Researcher: The target is a Limosilactobacillus protein containing a HicB-like antitoxin domain, and the binder is a nanobody.

Target sequence: MDLVTYPAVLTTTENEYRIEFPDLPAANVVDQDLERAQLRARIGLALMIADRLSHFEPVPQPGTVALPDLATNQQEIAVTTDLDQY

Starting nanobody: EVQLVESGGGVVQPGRSLRLSCAASGFTFGDYTDHWVRQAPGKGLEWIGNIDSGGSTNYNPSLKSLVTISRDDSTNTLYLQMNSLRAEDTAIYYCARIFRYGDSDDGPTYLYWGKGTLVTVSS

Co-folded model of the target and the binder:
Amino acid sequence: MDLVTYPAVLTTTENEYRIEFPDLPAANVVDQDLERAQLRARIGLALMIADRLSHFEPVPQPGTVALPDLATNQQEIAVTTDLDQY
Amino acid sequence: EVQLVESGGGVVQPGRSLRLSCAASGFTFGDYTDHWVRQAPGKGLEWIGNIDSGGSTNYNPSLKSLVTISRDDSTNTLYLQMNSLRAEDTAIYYCARIFRYGDSDDGPTYLYWGKGTLVTVSS
Repeated sequence: MDLVTYPAVLTTTENEYRIEFPDLPAANVVDQDLERAQLRARIGLALMIADRLSHFEPVPQPGTVALPDLATNQQEIAVTTDLDQY
Repeated sequence: EVQLVESGGGVVQPGRSLRLSCAASGFTFGDYTDHWVRQAPGKGLEWIGNIDSGGSTNYNPSLKSLVTISRDDSTNTLYLQMNSLRAEDTAIYYCARIFRYGDSDDGPTYLYWGKGTLVTVSS
């Protein structure tokens, strides 16, 4: 078990949920269903980290890129995933 | 526009086999790794395995005797073969592609998801 946690910004608009990782934008998710967006963010974070490691690319540490100023429809969330599963 | 579409889900009796498909379209030239993941009702996520663009596979050790991942490059279709299905294999099954555009290690990399297909194993 190798748990990592990255900060993300959850944006809620009319019928859309967006989860964006400042440190790892390639793992960003847009989905119409909140639970599915959260699921995909957790898996996507792990898969993208594993992909960078397999290509000998740097993996930014959590919190390396500052969060933006949050709008009223945005909130900071923490996304935790287990790197050993992938 | 890029797309991943799963199909082949449905109701199946225990002990039977089922092959799921994931049709990929709209991808340009690049390198990729395709994954299968599932979520059983009321459970967390379970990674099943992957296949890279060269055909190399990796599997979740708890599932490796029951599943086979393959891909037909001529139709750009990813497959998940599941054997000896059990009630605990009931889940929504998702395909996902990590795609690196271009020929270089520095090309942009993106993660794309299918919408999922439901498999119900019931007697």

What is the site like?

Modeller: It is largely helical. With each chain numbered sequentially, not by an antibody scheme, the target offers nonpolar Leu39, Ile43, Leu47 and Met48, followed by polar Asp51, His55 and Glu57. The nanobody meets them mainly with its framework and third binding loop, CDR3. All structures and outcomes here are computed, and none is confirmed by experiment.

Researcher: With that nanobody as the working design, how does the first trial, Ile98Leu/Leu111Tyr, fare?

Modeller: It ranks lower. In CDR3, Ile98 originally rests against target Leu47, Met48 and Asp51, and Leu111 against target Gly44. The variant cannot be placed reliably, so poor fit from altered branching or added bulk is only a guess.

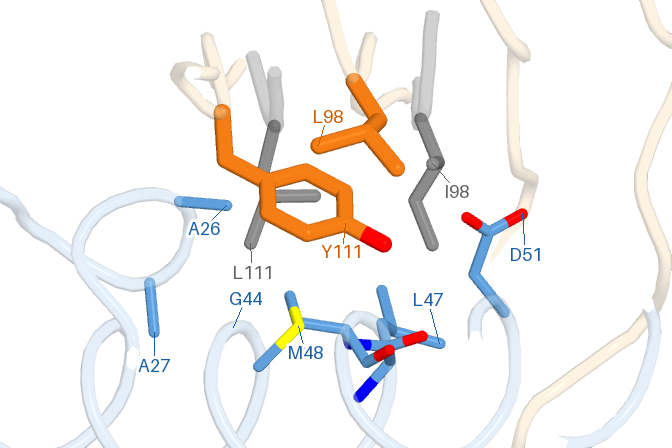
Ile98Leu/Leu111Tyr, with old side chains gray, new ones orange, and target residues including Gly44, Leu47 and Met48 blue. These views use one predicted model apiece and draw its polar contacts as dashes; the description keeps to bonds found in a majority of the models.

Researcher: What about His35Tyr/Arg100Lys?

Modeller: That is expected to reduce affinity. Beforehand, His35 in CDR1 lies against target Leu47, while Arg100 in CDR3 forms salt bridges with target Asp51 and Glu57 and leans on His55. Lysine keeps the positive charge, yet no dependable binding arrangement emerges.

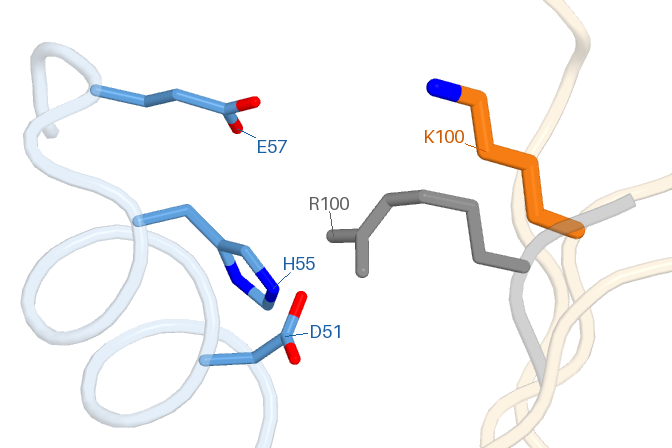
Arg100Lys beside target Asp51, His55 and Glu57.

Researcher: And Asp31Gln/Arg100Leu?

Modeller: The pair is predicted to be damaging. Asp31 in CDR1 only grazes target His55. The new contacts are uncertain, but leucine cannot form arginine's salt bridges, making it the likelier cause.

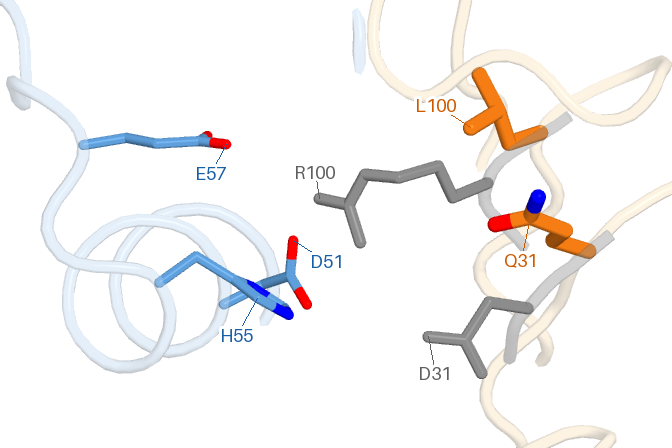
Asp31Gln/Arg100Leu with target Asp51, His55 and Glu57.

Researcher: How does Arg100Pro/Asp105Phe compare?

Modeller: It ranks lower. Proline removes the charge facing the target's acids and restricts the CDR3 backbone, while phenylalanine replaces an aspartate that just brushes target Glu57. Without a trustworthy structure, neither effect is established as the cause.

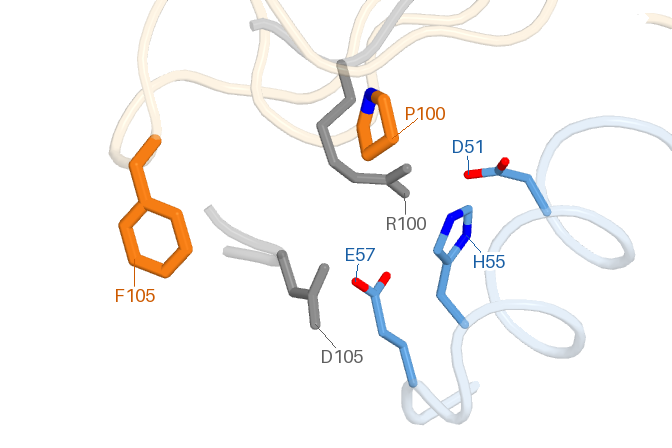
Arg100Pro/Asp105Phe near target Asp51, His55 and Glu57.

Researcher: What happens with Phe99His/Thr109Val?

Modeller: It is expected to enhance affinity and becomes the working design. Neither residue at CDR3 position 99 contacts the target steadily. Val109 sits against target Met48 as threonine does, and exchanging a hydroxyl for a methyl plausibly suits that nonpolar neighbour, though either replacement could be responsible.

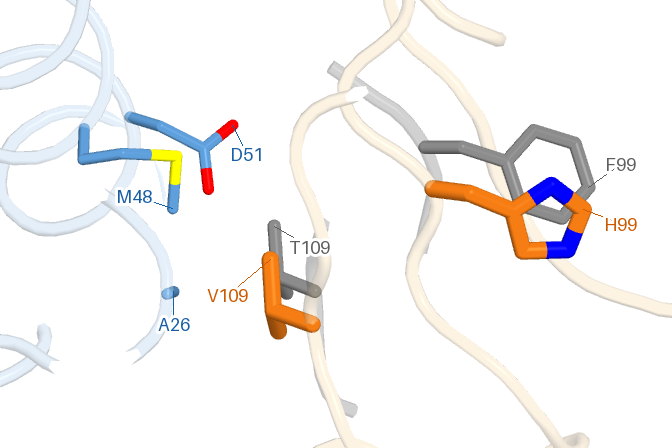
Phe99His/Thr109Val with target Ala26, Met48 and Asp51.

Researcher: From there, what does Gly107Tyr/Val109Ile do?

Modeller: It is predicted to be tolerated, ranking about level, so the working design stays. Isoleucine keeps the contact with target Met48 and also reaches Ala26, suggesting room for a slightly larger side chain. Binder position 107 has no lasting contact either way.

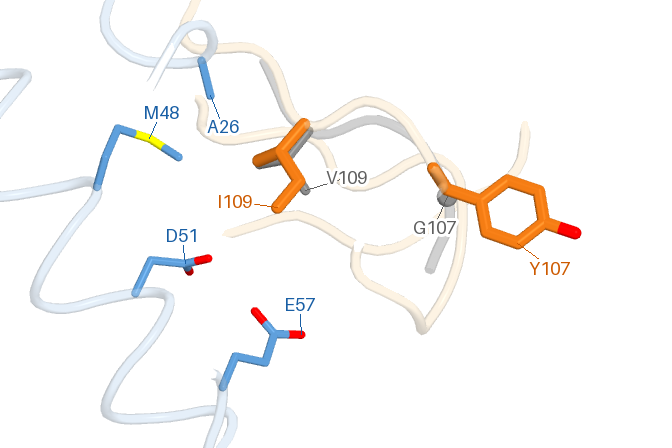
Gly107Tyr/Val109Ile with target Ala26, Met48, Asp51 and Glu57.

Researcher: And the trial of His35Asn/Arg100Lys?

Modeller: Reduced affinity is expected. Asn35 still meets target Leu47, but Lys100 retains only the salt bridge to target Glu57, losing Asp51 and both the hydrogen bond and packing with His55. Arginine's broad guanidinium group probably spans partners that lysine's amine cannot.

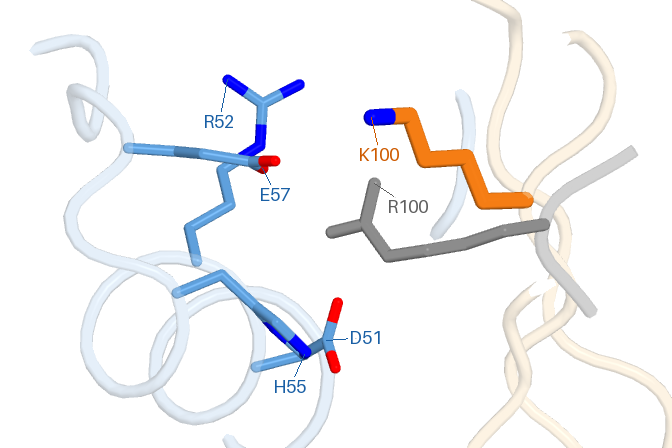
Arg100Lys among target Asp51, Arg52, His55 and Glu57.

Researcher: Where does Tyr32Ser/Tyr110Gln land?

Modeller: It ranks higher and is carried forward. In CDR3, Tyr110 only skims target Ala26, whereas glutamine's flexible side chain hydrogen-bonds to that residue's backbone. This may explain the gain, since position 32 in CDR1 has no persistent contact before or after.

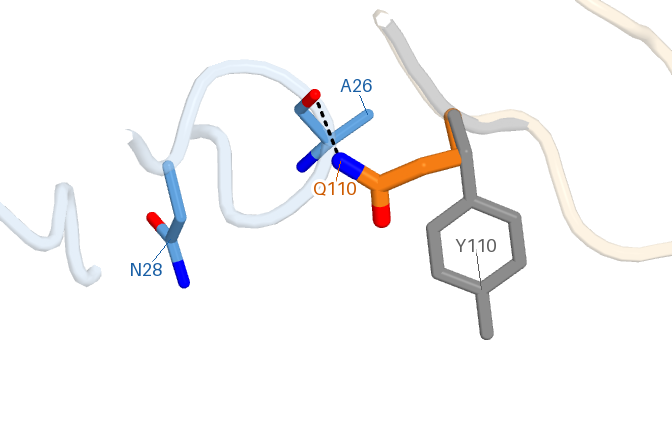
Tyr110Gln beside target Ala26 and Asn28.

Researcher: What about Arg100Thr/Val109Asn?

Modeller: That is predicted to be severely damaging. Short, neutral Thr100 loses arginine's hold on target Asp51, His55 and Glu57, probably the main cost. Asn109, like valine in this working design, makes only glancing contact with target Ala26, Met48 and Asp51.

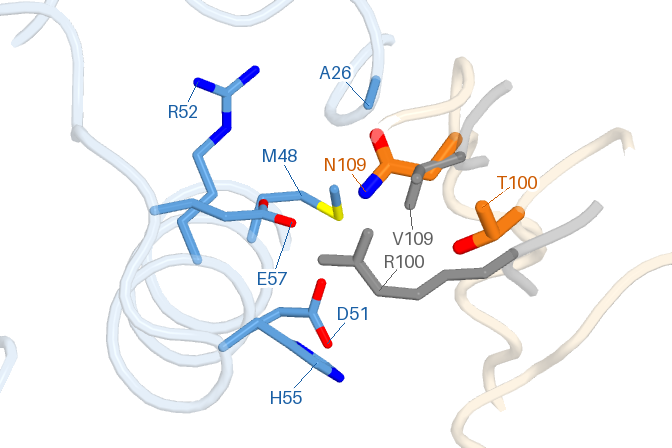
Arg100Thr/Val109Asn with target Ala26, Met48, Asp51, His55 and Glu57.

Researcher: How does Ile98Leu/Asp105Ser fare?

Modeller: It ranks lower. Leu98 keeps target Met48 and Asp51 but loses Leu47, and Ser105 gives up a faint touch on target Glu57. Although Val109 settles against target Met48, Arg100 lets go of target His55. Isoleucine's branching may help seat the loop.

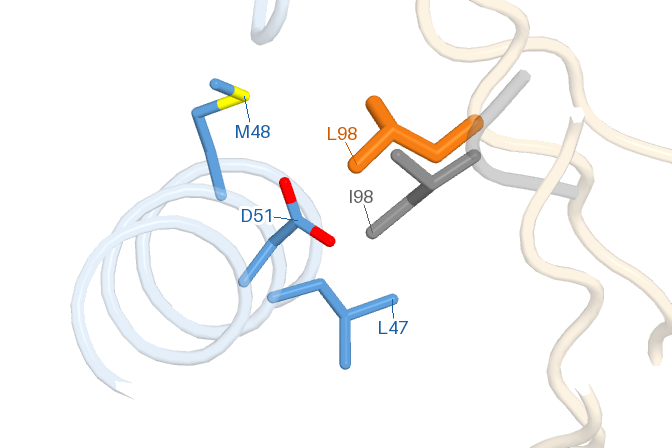
Ile98Leu beside target Leu47, Met48 and Asp51.

Researcher: And Arg100Tyr/Gln110Leu?

Modeller: These replacements are expected to reduce affinity. Tyr100 hydrogen-bonds to target Asp51 and lies against it and His55, but forms no salt bridges. Leu110 has no amide to bond with the backbone of target Ala26. Both losses may contribute.

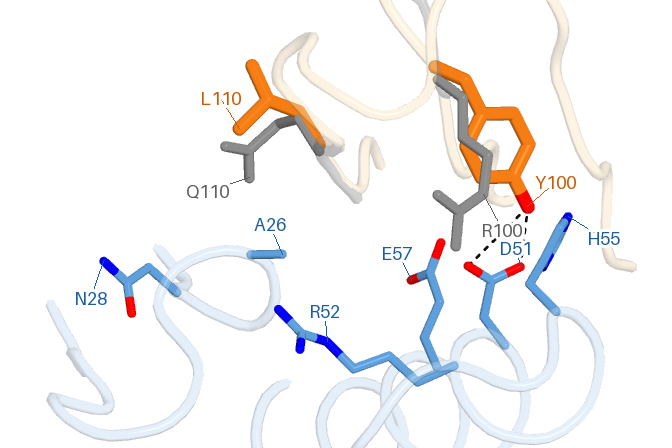
Arg100Tyr/Gln110Leu with target Ala26, Asp51, His55 and Glu57.

Researcher: What comes of Asp52Arg/Pro108His?

Modeller: The pair is predicted to be advantageous and joins the working design. The binder's new Arg52, in CDR2, lightly touches target Ser54, where aspartate has no steady contact. Position 108 remains without a regular partner, but neighbouring Val109 now nestles against target Ala26 and Met48. Removing proline may let CDR3 settle, though the two effects cannot be separated.

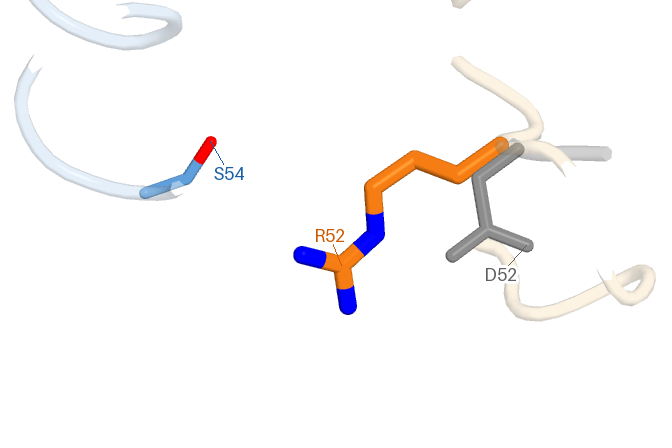
Asp52Arg near target Ser54.

Researcher: How does Arg100Gln/Gln110Met compare with that?

Modeller: It ranks far lower. Gln100 is polar but uncharged and holds none of target Asp51, His55 or Glu57. Met110 merely brushes target Ala26, without the hydrogen bond. Losing both polar attachments probably explains the drop.

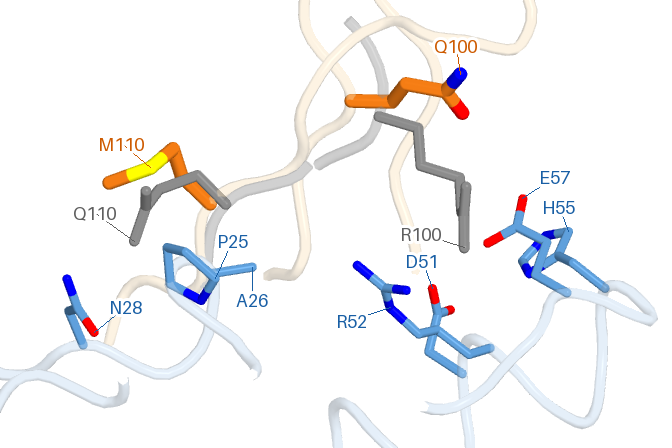
Arg100Gln/Gln110Met with target Ala26, Asp51, His55 and Glu57.

Researcher: What about His35Leu/Arg100Tyr?

Modeller: A large reduction in affinity is expected. The pair removes the histidine ring lying on target Leu47 and the charge pairing with target Asp51 and Glu57. No convincing placement emerges, so the new contacts are unknown.

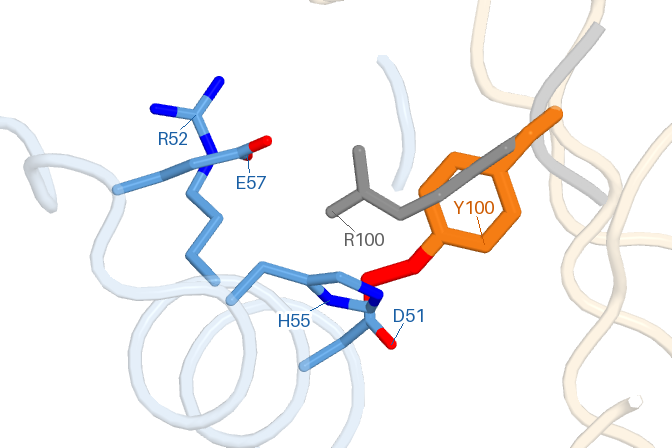
Arg100Tyr among target Asp51, Arg52, His55 and Glu57.

Researcher: And Arg100Leu/Val109Leu?

Modeller: This trial is predicted to be highly damaging. Leu100 finds no stable partner, and Leu109 keeps target Met48 but loses Ala26. Binder Arg52 gains a hydrogen bond to target His55, apparently too little to offset the missing salt bridges.

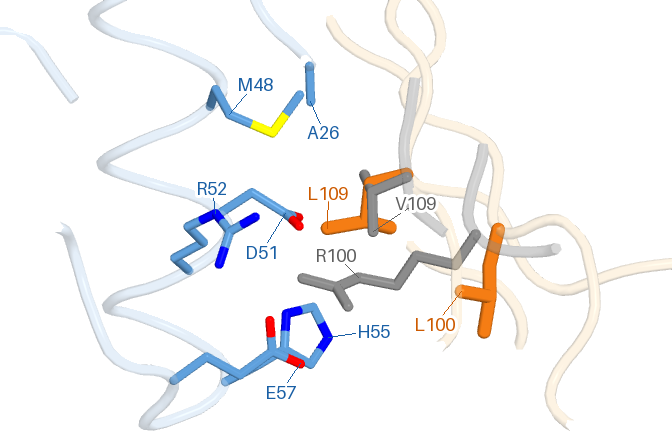
Arg100Leu/Val109Leu with target Ala26, Met48, Asp51, His55 and Glu57.

Researcher: What does His35Tyr/Gln110Lys do?

Modeller: It is expected to reduce affinity. Tyr35 still rests on target Leu47, but Lys110 loses the hydrogen bond to target Ala26. Binder Val37 and Val109 also lose their packing against target Ile43 and Ala26, respectively, suggesting a wider shift in fit.

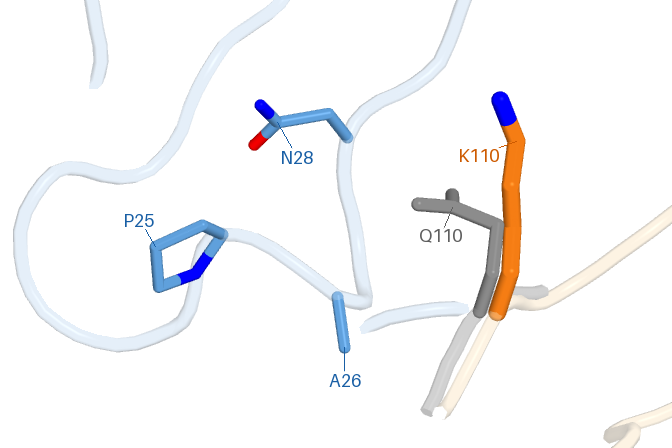
Gln110Lys beside target Pro25, Ala26 and Asn28.

Researcher: Where does Arg52Lys/Arg100Ala rank?

Modeller: Far lower. Binder Lys52 grazes target Ser54 just as arginine does, so the likelier cause is Ala100, whose methyl group engages none of target Asp51, His55 or Glu57. Val109 also slips from target Ala26.

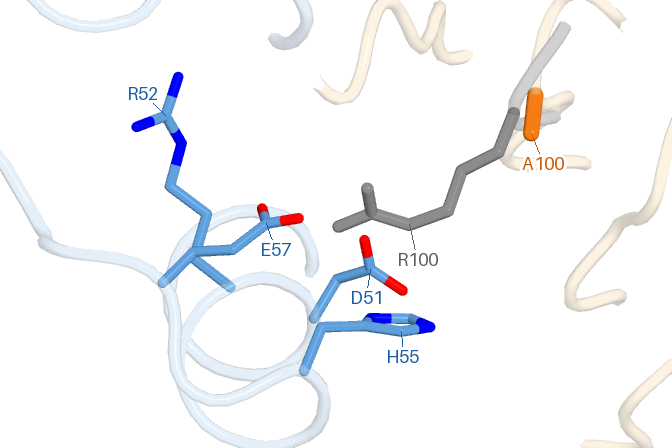
Arg100Ala among target Asp51, Arg52, His55 and Glu57.

Researcher: And Asp103Ser/Gln110Leu?

Modeller: The replacements are predicted to be damaging. CDR3 position 103 has no consistent target contact in either form, while Leu110 trades the hydrogen bond to target Ala26 for a slight touch. That points to glutamine's amide as useful.

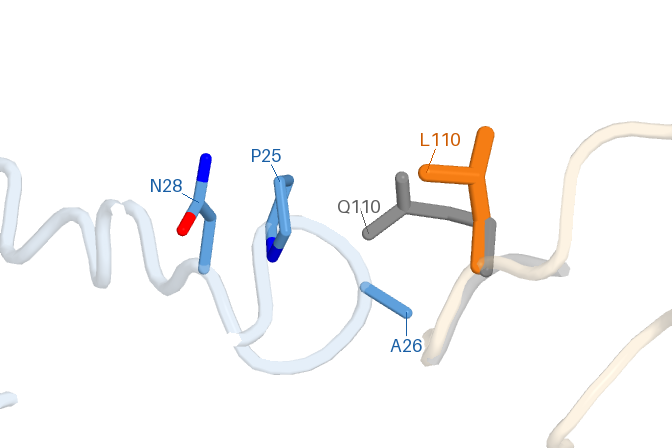
Gln110Leu beside target Pro25, Ala26 and Asn28.

Researcher: How does Val109Lys/Leu111Gln fare?

Modeller: It is expected to reduce affinity sharply. In the working design, Val109 fits against target Ala26 and Met48, while Leu111 covers target Gly44 and shares a backbone-to-backbone hydrogen bond with Ala26. Charged or polar side chains probably suit this nonpolar surface poorly, but the variant's position is too uncertain to tell.

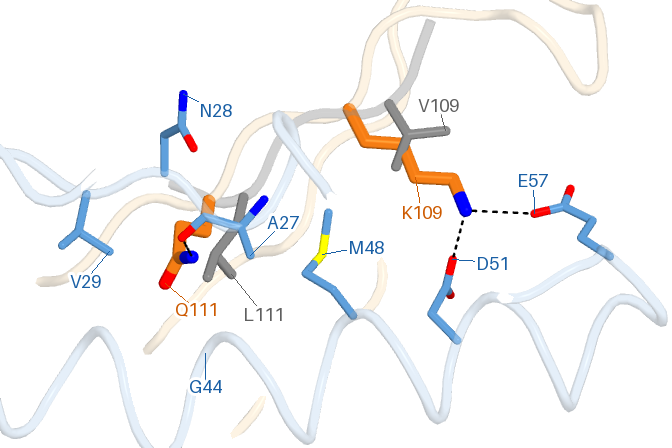
Val109Lys/Leu111Gln with target residues including Asn28, Gly44 and Met48.

Researcher: Which design is best overall?

Modeller: The one carrying Tyr32Ser/Asp52Arg/Phe99His/Pro108His/Thr109Val/Tyr110Gln. It ranks far higher than the start, and its interface is predicted with moderate confidence.

Final sequence: EVQLVESGGGVVQPGRSLRLSCAASGFTFGDSTDHWVRQAPGKGLEWIGNIRSGGSTNYNPSLKSLVTISRDDSTNTLYLQMNSLRAEDTAIYYCARIHRYGDSDDGHVQLYWGKGTLVTVSS

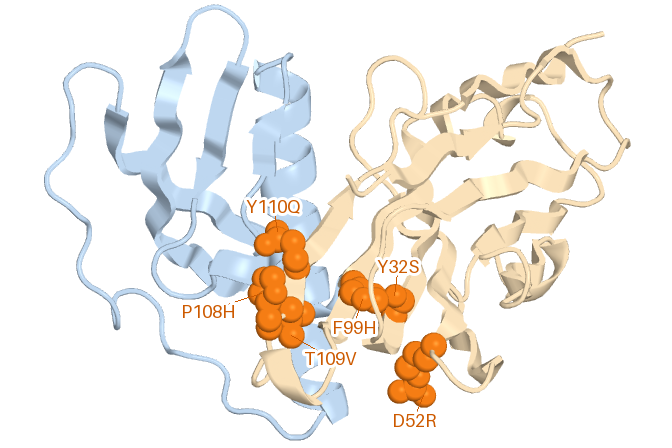
The whole final complex, with the target pale blue, the binder pale orange and side chains that differ from the start as orange spheres.

Researcher: What does this target want from a binder?

Modeller: The predictions favor arginine at binder position 100, linking target Asp51, His55 and Glu57. Every variant without it ranks lower, even those with lysine. They also favor glutamine at 110, bonding to the backbone of target Ala26, and a compact nonpolar residue at 109, valine or isoleucine, against target Met48.

Around these, the preferred design keeps His35 and Ile98 on target Leu47, and Leu111 on target Gly44. Its framework adds Val37, Leu45, Tyr94 and Trp113 along the target's Arg36 to Ile43 stretch, Trp47 on target Tyr86, and a hydrogen bond from the Gly114 backbone to target Arg40, although no trial varies those positions.

Because the replacements come in pairs, each individual preference is an inference. Taken together, the predictions argue against removing Arg100 or the Gln110 amide, reshaping His35 or Ile98, and putting charged or polar side chains at binder positions 109 and 111.